Antibody mutations against an S1-like domain-containing protein

The target is an S1-like domain-containing protein from Verrucomicrobiales, possibly just one domain of it.

Target sequence: MFDDPPVRTIATIEKPVGPNLYHAALPNGKIVIAHLSKPLLEEQTTFEAGQQVHVELTPYDFDTARIMRLA

Starting antibody Fv, with heavy (HC) and light (LC) chains each numbered sequentially: VH: QVQLKQSGPGLVQPSQSLSITCTVSGFSLTSNNIHWVRQSPGKGLEWLGVIREDGRAFYNTPFTSRLSINKDNSKSQVFFKMNSLQSNDTAIYYCARIDPREGGGFLYWGQGTLVTVSA VL: DILLTQSPVILSVSPGERVSFSCRASQSVLNNLHWYQQRTNGSPRLLIKYASISASGIPSRFSGSGSGTDFTLSINSVESEDIADYYCQQSNEGPWTFGAGTKLELK

Predicted structure:
């Protein structure tokens, strides 16, 4: 069901891979595509390798994460 | 090179089931999701569902009662089955892949399977 | 479900002209909006991902812009091989949805 709650975790930024996009590592080592949440996109926030961020993932697309805030 | 090759029938009688096999090469089903999309005259392009690398499947709401997606990782095959077909299920059915390292939309598509449900 | 409204339904242009395709979402999809080309009898071909990033191998005449609810695909100098249908698709929330498409034809 699409109304299931998102999976929340902390990911580590590895590198930028495009405007407002990053590779980030989940705690299990999986690399995902991380994009900015709306507040971060509006603020034009950027991240550096090694920073930890709170992310949300949907169960049906576990390759993509939304960056919510710096951990 | 990445390829998705589809099989399956072209003509289906009303109330019958549709089965399509998507055979993949150039990547592993243990590290990639496979999505299903159809294109019909009435509703255009519709996302139908996905099977995740871990084997869990998720379906678009109208199809949850009659669609099942399964796979065999060792054979590099994904199996699409939809029951109780009616005339408005006539469409081209695609399997598709998002590159997990690049993200975004569906970069790779199967060649499509035209399914016609007779009146 | 997020509705994507594409306009116009048909674009008719001469070779070499600039053309723009509109996609409007019923609610914000951030930058999670992607564009496809579909030629007759072909599978969809990804052109632009995340609103503005070209997919691999896409000619530089294709570009995308926008964020939130209003998105534009542009071809800065149309070629005969660009005759096709063009679709937008959102991946911001499930179920993922597509627009109804815009047909590009040459005069």
């Amino acid at each position: 069901m699409f109304d299931d709650p998102p999976v929340r975790t902390i990911a580590t930024i590895e590198k930028p891979v495009g405007p407002n996009l990053y590779h980030a590592a989940l705690p299990n080592g999986k690399i995902v595509i991380a994009h900015l949440s709306k507040p971060l996109l509006e603020e034009q926030t950027t991240f550096e390798a090694g920073q930890q961020v709170h992310v949300e993932l949907t169960p049906y697309d576990f390759d993509t994460a939304r960056i919510m805030r710096l951990a | 090179q990445v390829q998705l090759k589809q099989s399956g029938p072209g003509l289906v009688q009303p109330s019958q089931s549709l089965s399509i096999t998507c055979t993949v090469s150039g990547f592993s089903l243990t590290s990639n999701n496979i999505h299903w999309v159809r294109q019909s005259p009435g509703k255009g392009l519709e996302w139908l569902g996905v099977i995740r690398e871990d084997g869990r499947a998720f379906y678009n709401t109208p199809f949850t009662s009659r669609l099942s997606i399964n796979k065999d990782n060792s054979k590099s095959q994904v199996f699409f089955k939809m029951n109780s077909l009616q005339s408005n299920d006539t469409a081209i059915y695609y399997c598709a892949r998002i590159d997990p390292r690049e993200g975004g939309g569906f970069l790779y598509w199967g060649q499509g399977t035209l399914v016609t449900v007779s009146a | 479900d997020i509705l994507l409204t594409q306009s116009p339904v048909i674009l008719s242009v001469s070779p070499g002209e600039r053309v723009s395709f509109s996609c409007r979402a019923s609610q914000s999809v951030l930058n999670n909006l992607h564009w496809y080309q579909q030629r007759t009898n072909g599978s969809p071909r990804l052109l632009i991902k995340y609103a503005s990033i070209s997919a691999s191998g896409i000619p530089s005449r294709f570009s995308g812009s926008g964020s939130g609810t209003d998105f534009t695909l542009s071809i800065n100098s149309v070629e005969s091989e660009d005759i096709a249908d063009y679709y937008c698709q959102q991946s911001n929330e499930g179920p993922w949805t597509f627009g109804a498409g815009t047909k590009l034809e040459l005069k």

All structures and binding changes here are predictions from a computational model, not measurements.

Trial 1. Q: What does HC Pro100 to Tyr do in CDR-H3?
A: It is expected to reduce affinity. Proline rests against target Asp63, whereas tyrosine lies against target Ile31, and HC Phe58 picks up target Met1. The large aromatic ring may fit this spot poorly, and proline stays.

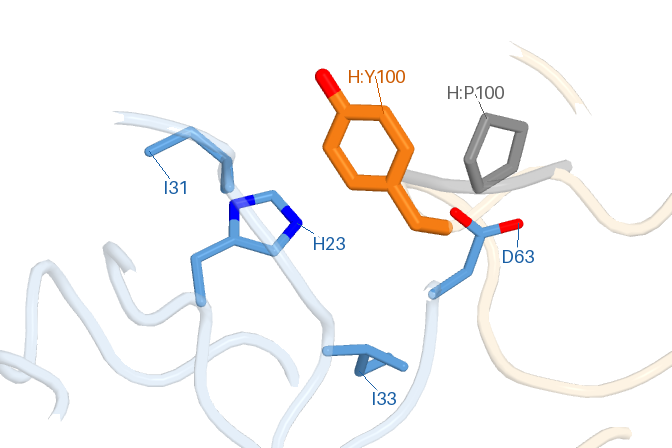
HC Pro100 to Tyr near target His23, Ile31, Ile33 and Asp63, with the old side chain gray, the new one orange and target residues blue. In every panel, a dashed line is a polar contact in that particular model; the description keeps to bonds found in a majority of the models.

Trial 2. Q: What follows from HC Glu53 to Ser and HC Phe58 to Asp in CDR-H2, plus LC Gly94 to Glu in CDR-L3?
A: The predicted effect is strongly negative. The original residues provide, respectively, a salt bridge to target Lys30, packing against target Pro59 and Tyr60, and a backbone hydrogen bond to Tyr60. The variant cannot be placed reliably on the target, and no single mutation can be blamed. All three are dropped.

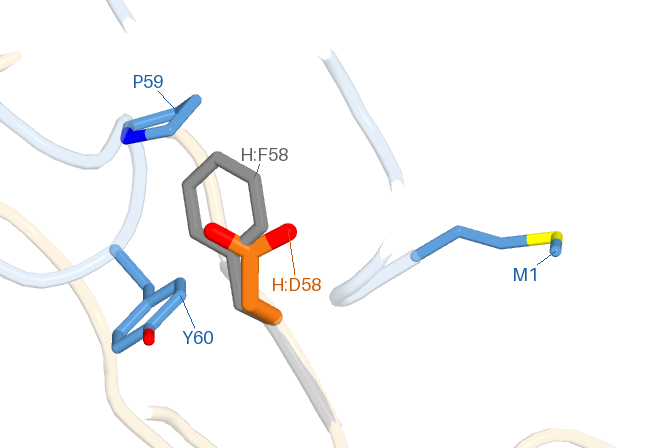
HC Phe58 to Asp, overlaid on the earlier pose beside target Met1, Pro59 and Tyr60.

Trial 3. Q: How does LC Tyr50 to Ala fare in CDR-L2?
A: It is expected to hurt badly. Tyrosine covers target Leu21, a hydrophobic contact that alanine is probably too short to make, though the variant's position is uncertain. Tyrosine is retained.

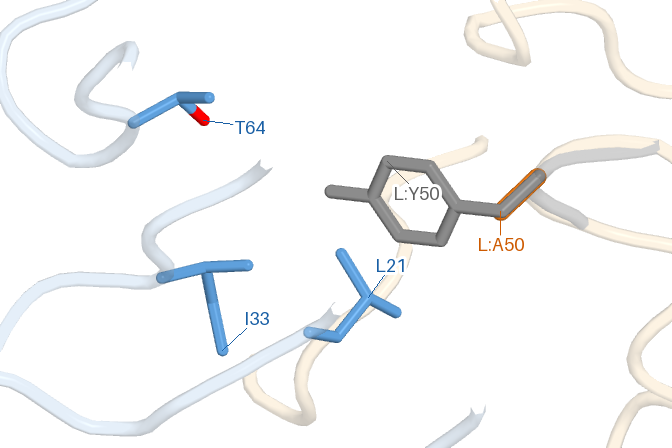
LC Tyr50 to Ala, overlaid on the earlier pose beside target Leu21, Ile33 and Thr64.

Trial 4. Q: What about HC Arg52 to Ile in CDR-H2?
A: This is expected to reduce affinity sharply. Arginine hydrogen-bonds to the backbone of target Pro59 and lies along target Phe62. No dependable binding arrangement emerges with isoleucine, plausibly because it lacks both the reach and the side-chain donors. Arginine stays.

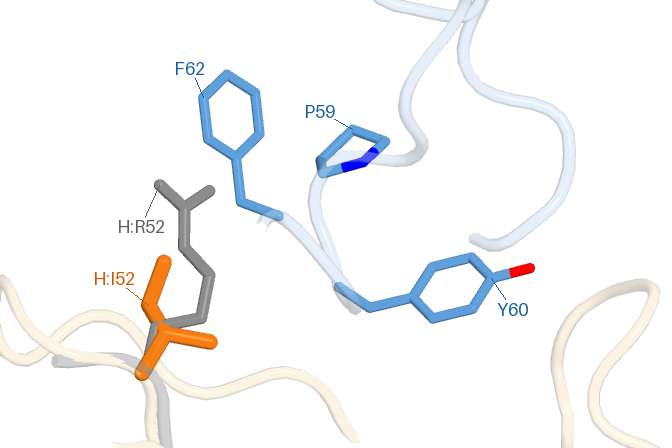
HC Arg52 to Ile, overlaid on the earlier pose beside target Pro59, Tyr60 and Phe62.

Trial 5. Q: What happens with LC Asn32 to Ile, LC Ala55 to Val and LC Asn92 to Asp, one in each LC CDR?
A: Predicted affinity is essentially unchanged. LC Ile32 still touches target His35 but gives up the hydrogen bond. LC Asp92 keeps the backbone bond to target Arg66 and turns the side-chain bond into a salt bridge. LC position 55 makes no lasting contact either way, and HC Phe58 gains target Met1. Gains and losses may cancel, and the set is not kept.

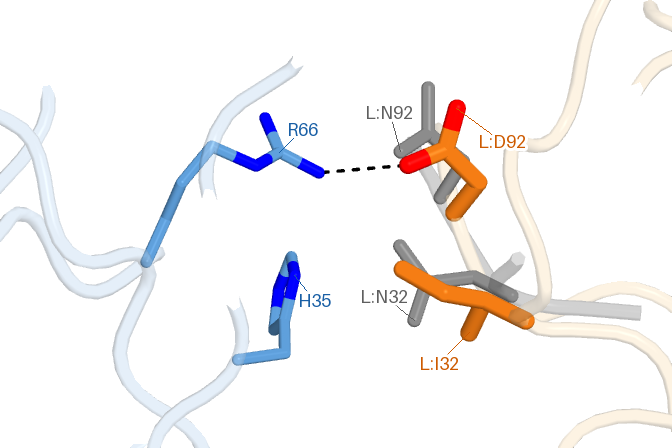
LC Asn32 to Ile and LC Asn92 to Asp, with target His35 and Arg66.

Trial 6. Q: How do HC Arg101 to Val (CDR-H3), LC Asn31 to Gln (CDR-L1) and LC Ile53 to Val (CDR-L2) fare together?
A: They are expected to enhance affinity. LC Asn31 only grazes target Asn20 and Leu41, while the longer glutamine hydrogen-bonds to the backbone of target Pro19. HC Val101 preserves a backbone bond to target His23. LC Val53 loosens against Pro19, as does HC Pro100 against target Asp63. The new bond may contribute, but its effect is not isolated. All three carry forward in the best design so far.

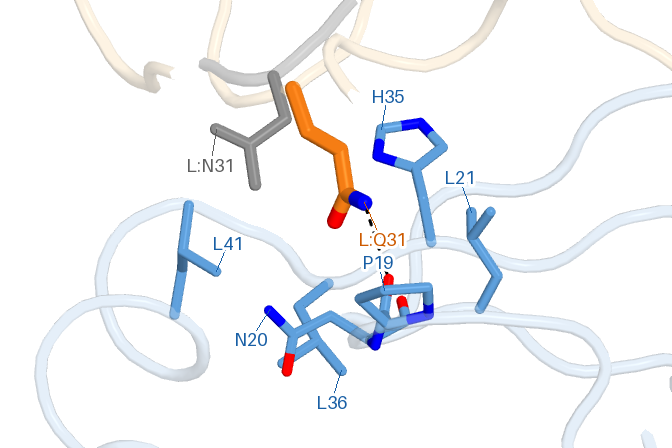
LC Asn31 to Gln, with target Pro19, Asn20, Leu21 and Leu41 among the residues drawn.

Trial 7. Q: What does LC Asn92 to Tyr do in CDR-L3?
A: The predicted effect is large and negative. The backbone bond to target Arg66 survives, but ring packing replaces the side-chain hydrogen bond. Since aspartate was tolerated in trial 5, Arg66 seems to prefer a compact polar partner. Asparagine remains.

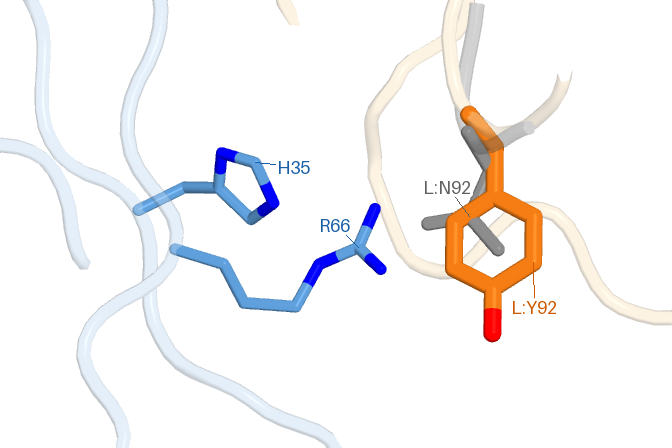
LC Asn92 to Tyr, with target His35 and Arg66.

Trial 8. Q: What comes of HC Tyr59 to Phe (CDR-H2), LC Val53 to Gln (CDR-L2) and LC Gly94 to Asn (CDR-L3)?
A: The combination is expected to hurt greatly and is discarded. HC position 59 loses its packing against target Met1, while LC Gln53 settles against target Pro19. LC Asn94 presses on target Phe2 and Tyr60 but lacks glycine's backbone bond to Tyr60. Both sets replacing this glycine fare poorly, hinting that a side chain is unwelcome, though neither tests it alone.

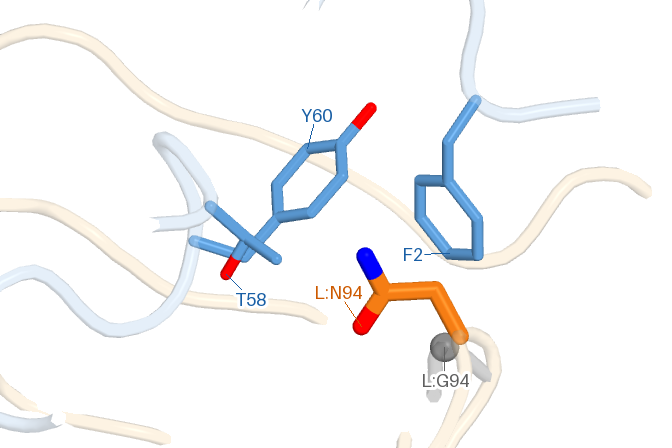
LC Gly94 to Asn, with target Phe2, Thr58 and Tyr60.

Trial 9. Q: How does HC Asn33 to Tyr fare in CDR-H1?
A: It is expected to reduce affinity. Asparagine only brushes target Tyr60 and Asp63, whereas tyrosine fits against target Tyr60, Asp61 and Phe62. However, HC Arg52 loses Phe62, and HC Glu53 loses its salt bridge to target Lys30 along with its unfavorable closeness to Asp63. The ring apparently displaces useful neighbors, so asparagine stays.

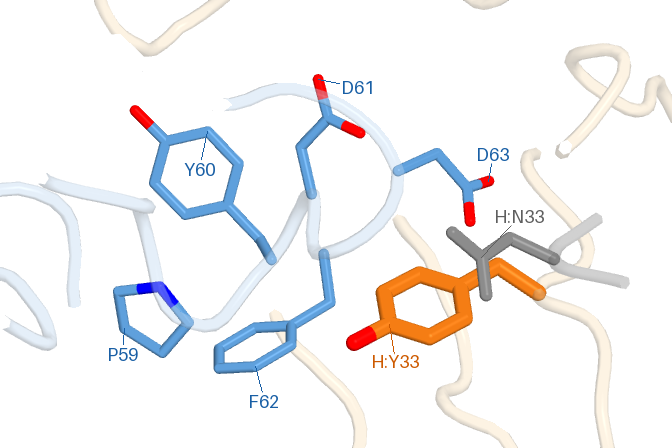
HC Asn33 to Tyr, with target Pro59 through Asp63.

Trial 10. Q: What about LC Gln31 to Phe in CDR-L1?
A: The predicted effect is negative. A hydrogen bond to the backbone of target Pro19 is exchanged for hydrophobic contact with target Leu41, and LC Val53 closes on Pro19. The polar bond appears to be worth more, and glutamine is kept.

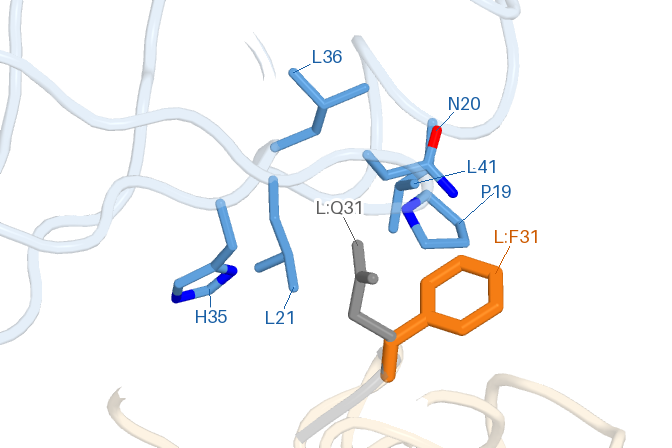
LC Gln31 to Phe, with target Pro19, Asn20, Leu21 and Leu41 among the residues drawn.

Trial 11. Q: What happens with HC Tyr59 to Phe (CDR-H2), HC Pro100 to Leu (CDR-H3) and LC Ser52 to His (CDR-L2)?
A: The predicted effect is neutral. HC Leu100 makes a backbone bond to target His23 and contacts target Asp63, which HC Asn33 and Ile98 also engage. LC His52 meets target Pro19, and LC Gln31 shifts its bond from Pro19 to target Asn20. Meanwhile, HC position 59 loosens from target Met1 and LC Trp96 loses target Tyr60, perhaps offsetting the gains. None of these mutations carries forward.

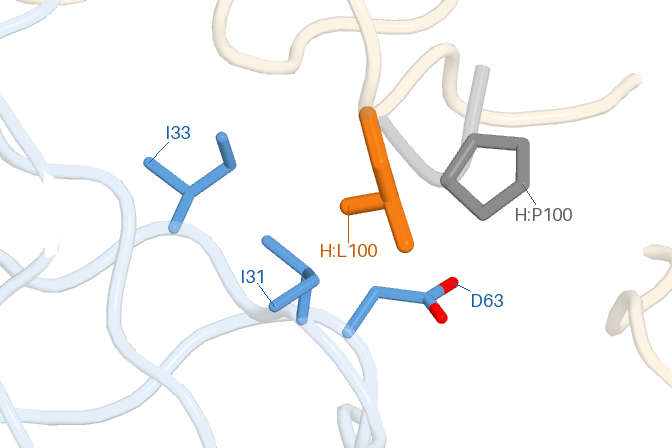
HC Pro100 to Leu, with target Ile31, Ile33 and Asp63.

Trial 12. Q: What does HC Glu53 to Asp do in CDR-H2?
A: It is expected to help. Glutamate forms a salt bridge with target Lys30 but also sits near the negatively charged target Asp63. The shorter aspartate hardly reaches Lys30 in this model, yet avoids Asp63, so reduced repulsion may explain the gain. It joins the best design so far.

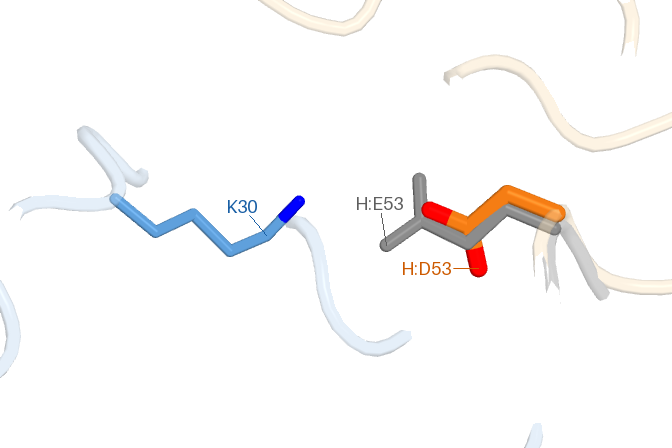
HC Glu53 to Asp, with target Lys30.

Trial 13. Q: How does LC Trp96 to Arg fare in CDR-L3?
A: This mutation is expected to hurt. Tryptophan lies against target Tyr60 and Asp61, while arginine forms a salt bridge with Asp61. Elsewhere, HC Ile98 and Val101 gain packing with target Asp63 and His23, respectively, and LC Leu30 loses target Ser37. The charge pair seemingly cannot replace the broad ring, and tryptophan stays.

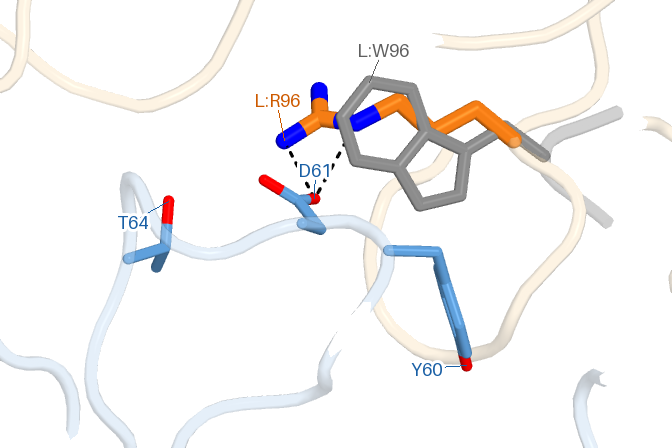
LC Trp96 to Arg, with target Tyr60, Asp61 and Thr64.

Trial 14. Q: What follows from HC Phe58 to Gln in CDR-H2?
A: It is expected to reduce affinity substantially. Phenylalanine spans target Met1, Pro59 and Tyr60, but glutamine holds only Tyr60. This largely nonpolar patch probably needs a wide hydrophobic partner, so phenylalanine remains.

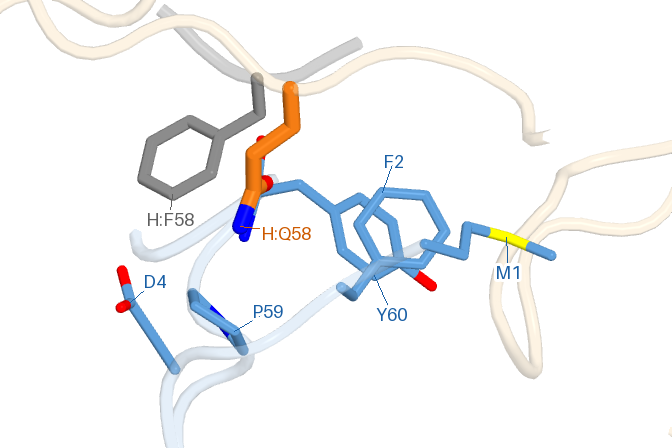
HC Phe58 to Gln, with target Met1, Phe2, Asp4, Pro59 and Tyr60.

Trial 15. Q: What about HC Val101 to Asn in CDR-H3?
A: Little change in affinity is predicted. Both residues, like the original arginine, bond to target His23 through their backbone, which may explain the tolerance. Valine is retained.

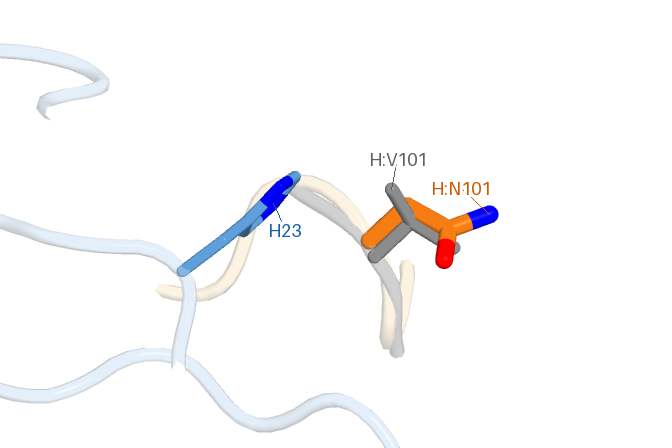
HC Val101 to Asn, with target His23.

Trial 16. Q: What does LC Lys49 to Ser do in the framework?
A: The predicted effect is positive, and serine is kept. Neither residue contacts the target consistently, so direct contacts do not explain the result. Elsewhere, HC Trp47 gains target Tyr60, HC Ile98 gains target Asp63, and HC Pro100 makes a backbone bond to target His23, while LC Leu30 loses target Ser37. The smaller residue may let nearby loops settle differently.

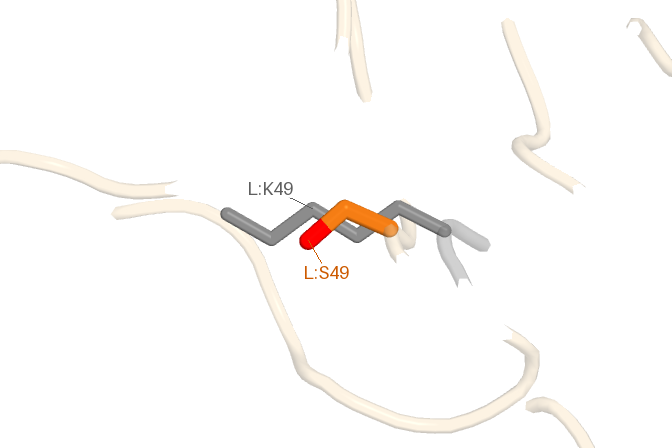
LC Lys49 to Ser, with no target residue near enough to draw.

The best design overall combines HC Glu53 to Asp, HC Arg101 to Val, LC Asn31 to Gln, LC Lys49 to Ser and LC Ile53 to Val. Together they are expected to enhance affinity greatly over the start, and the interface is modelled with confidence.

Final sequence: VH: QVQLKQSGPGLVQPSQSLSITCTVSGFSLTSNNIHWVRQSPGKGLEWLGVIRDDGRAFYNTPFTSRLSINKDNSKSQVFFKMNSLQSNDTAIYYCARIDPVEGGGFLYWGQGTLVTVSA VL: DILLTQSPVILSVSPGERVSFSCRASQSVLQNLHWYQQRTNGSPRLLISYASVSASGIPSRFSGSGSGTDFTLSINSVESEDIADYYCQQSNEGPWTFGAGTKLELK

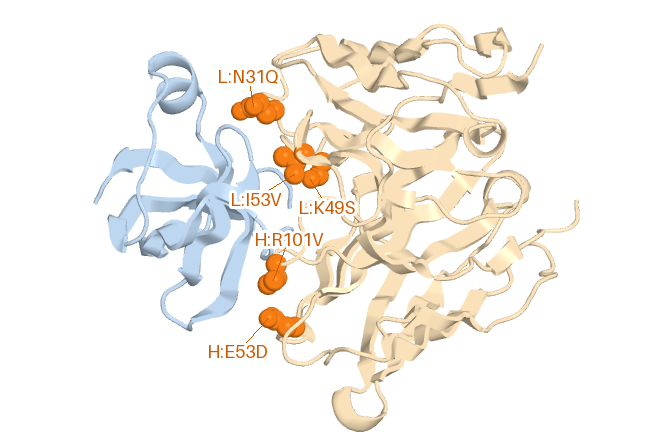
The final complex, with the target pale blue, the antibody pale orange and mutated side chains as orange spheres.

Against this target, the predictions favor aromatic residues at HC Phe58 and LC Trp96 around target Tyr60, and at LC Tyr50 over target Leu21, Ile33 and His35. They also favor well-placed polar groups: HC Arg52 for the backbone of target Pro59, a compact acceptor at LC position 92 for target Arg66, and LC Gln31 near target Pro19 and Asn20. A short acid suits HC position 53, which does form a salt bridge with target Lys30 in the final model.

Serine is preferred to lysine at LC position 49, and glycine is probably best left at LC position 94, while HC position 101 bonds through its backbone and accepts valine or asparagine. The predictions argue against removing the aromatic anchors or HC Arg52, and against adding bulky rings at HC positions 33 and 100 or LC positions 31 and 92, even where those rings make new contacts.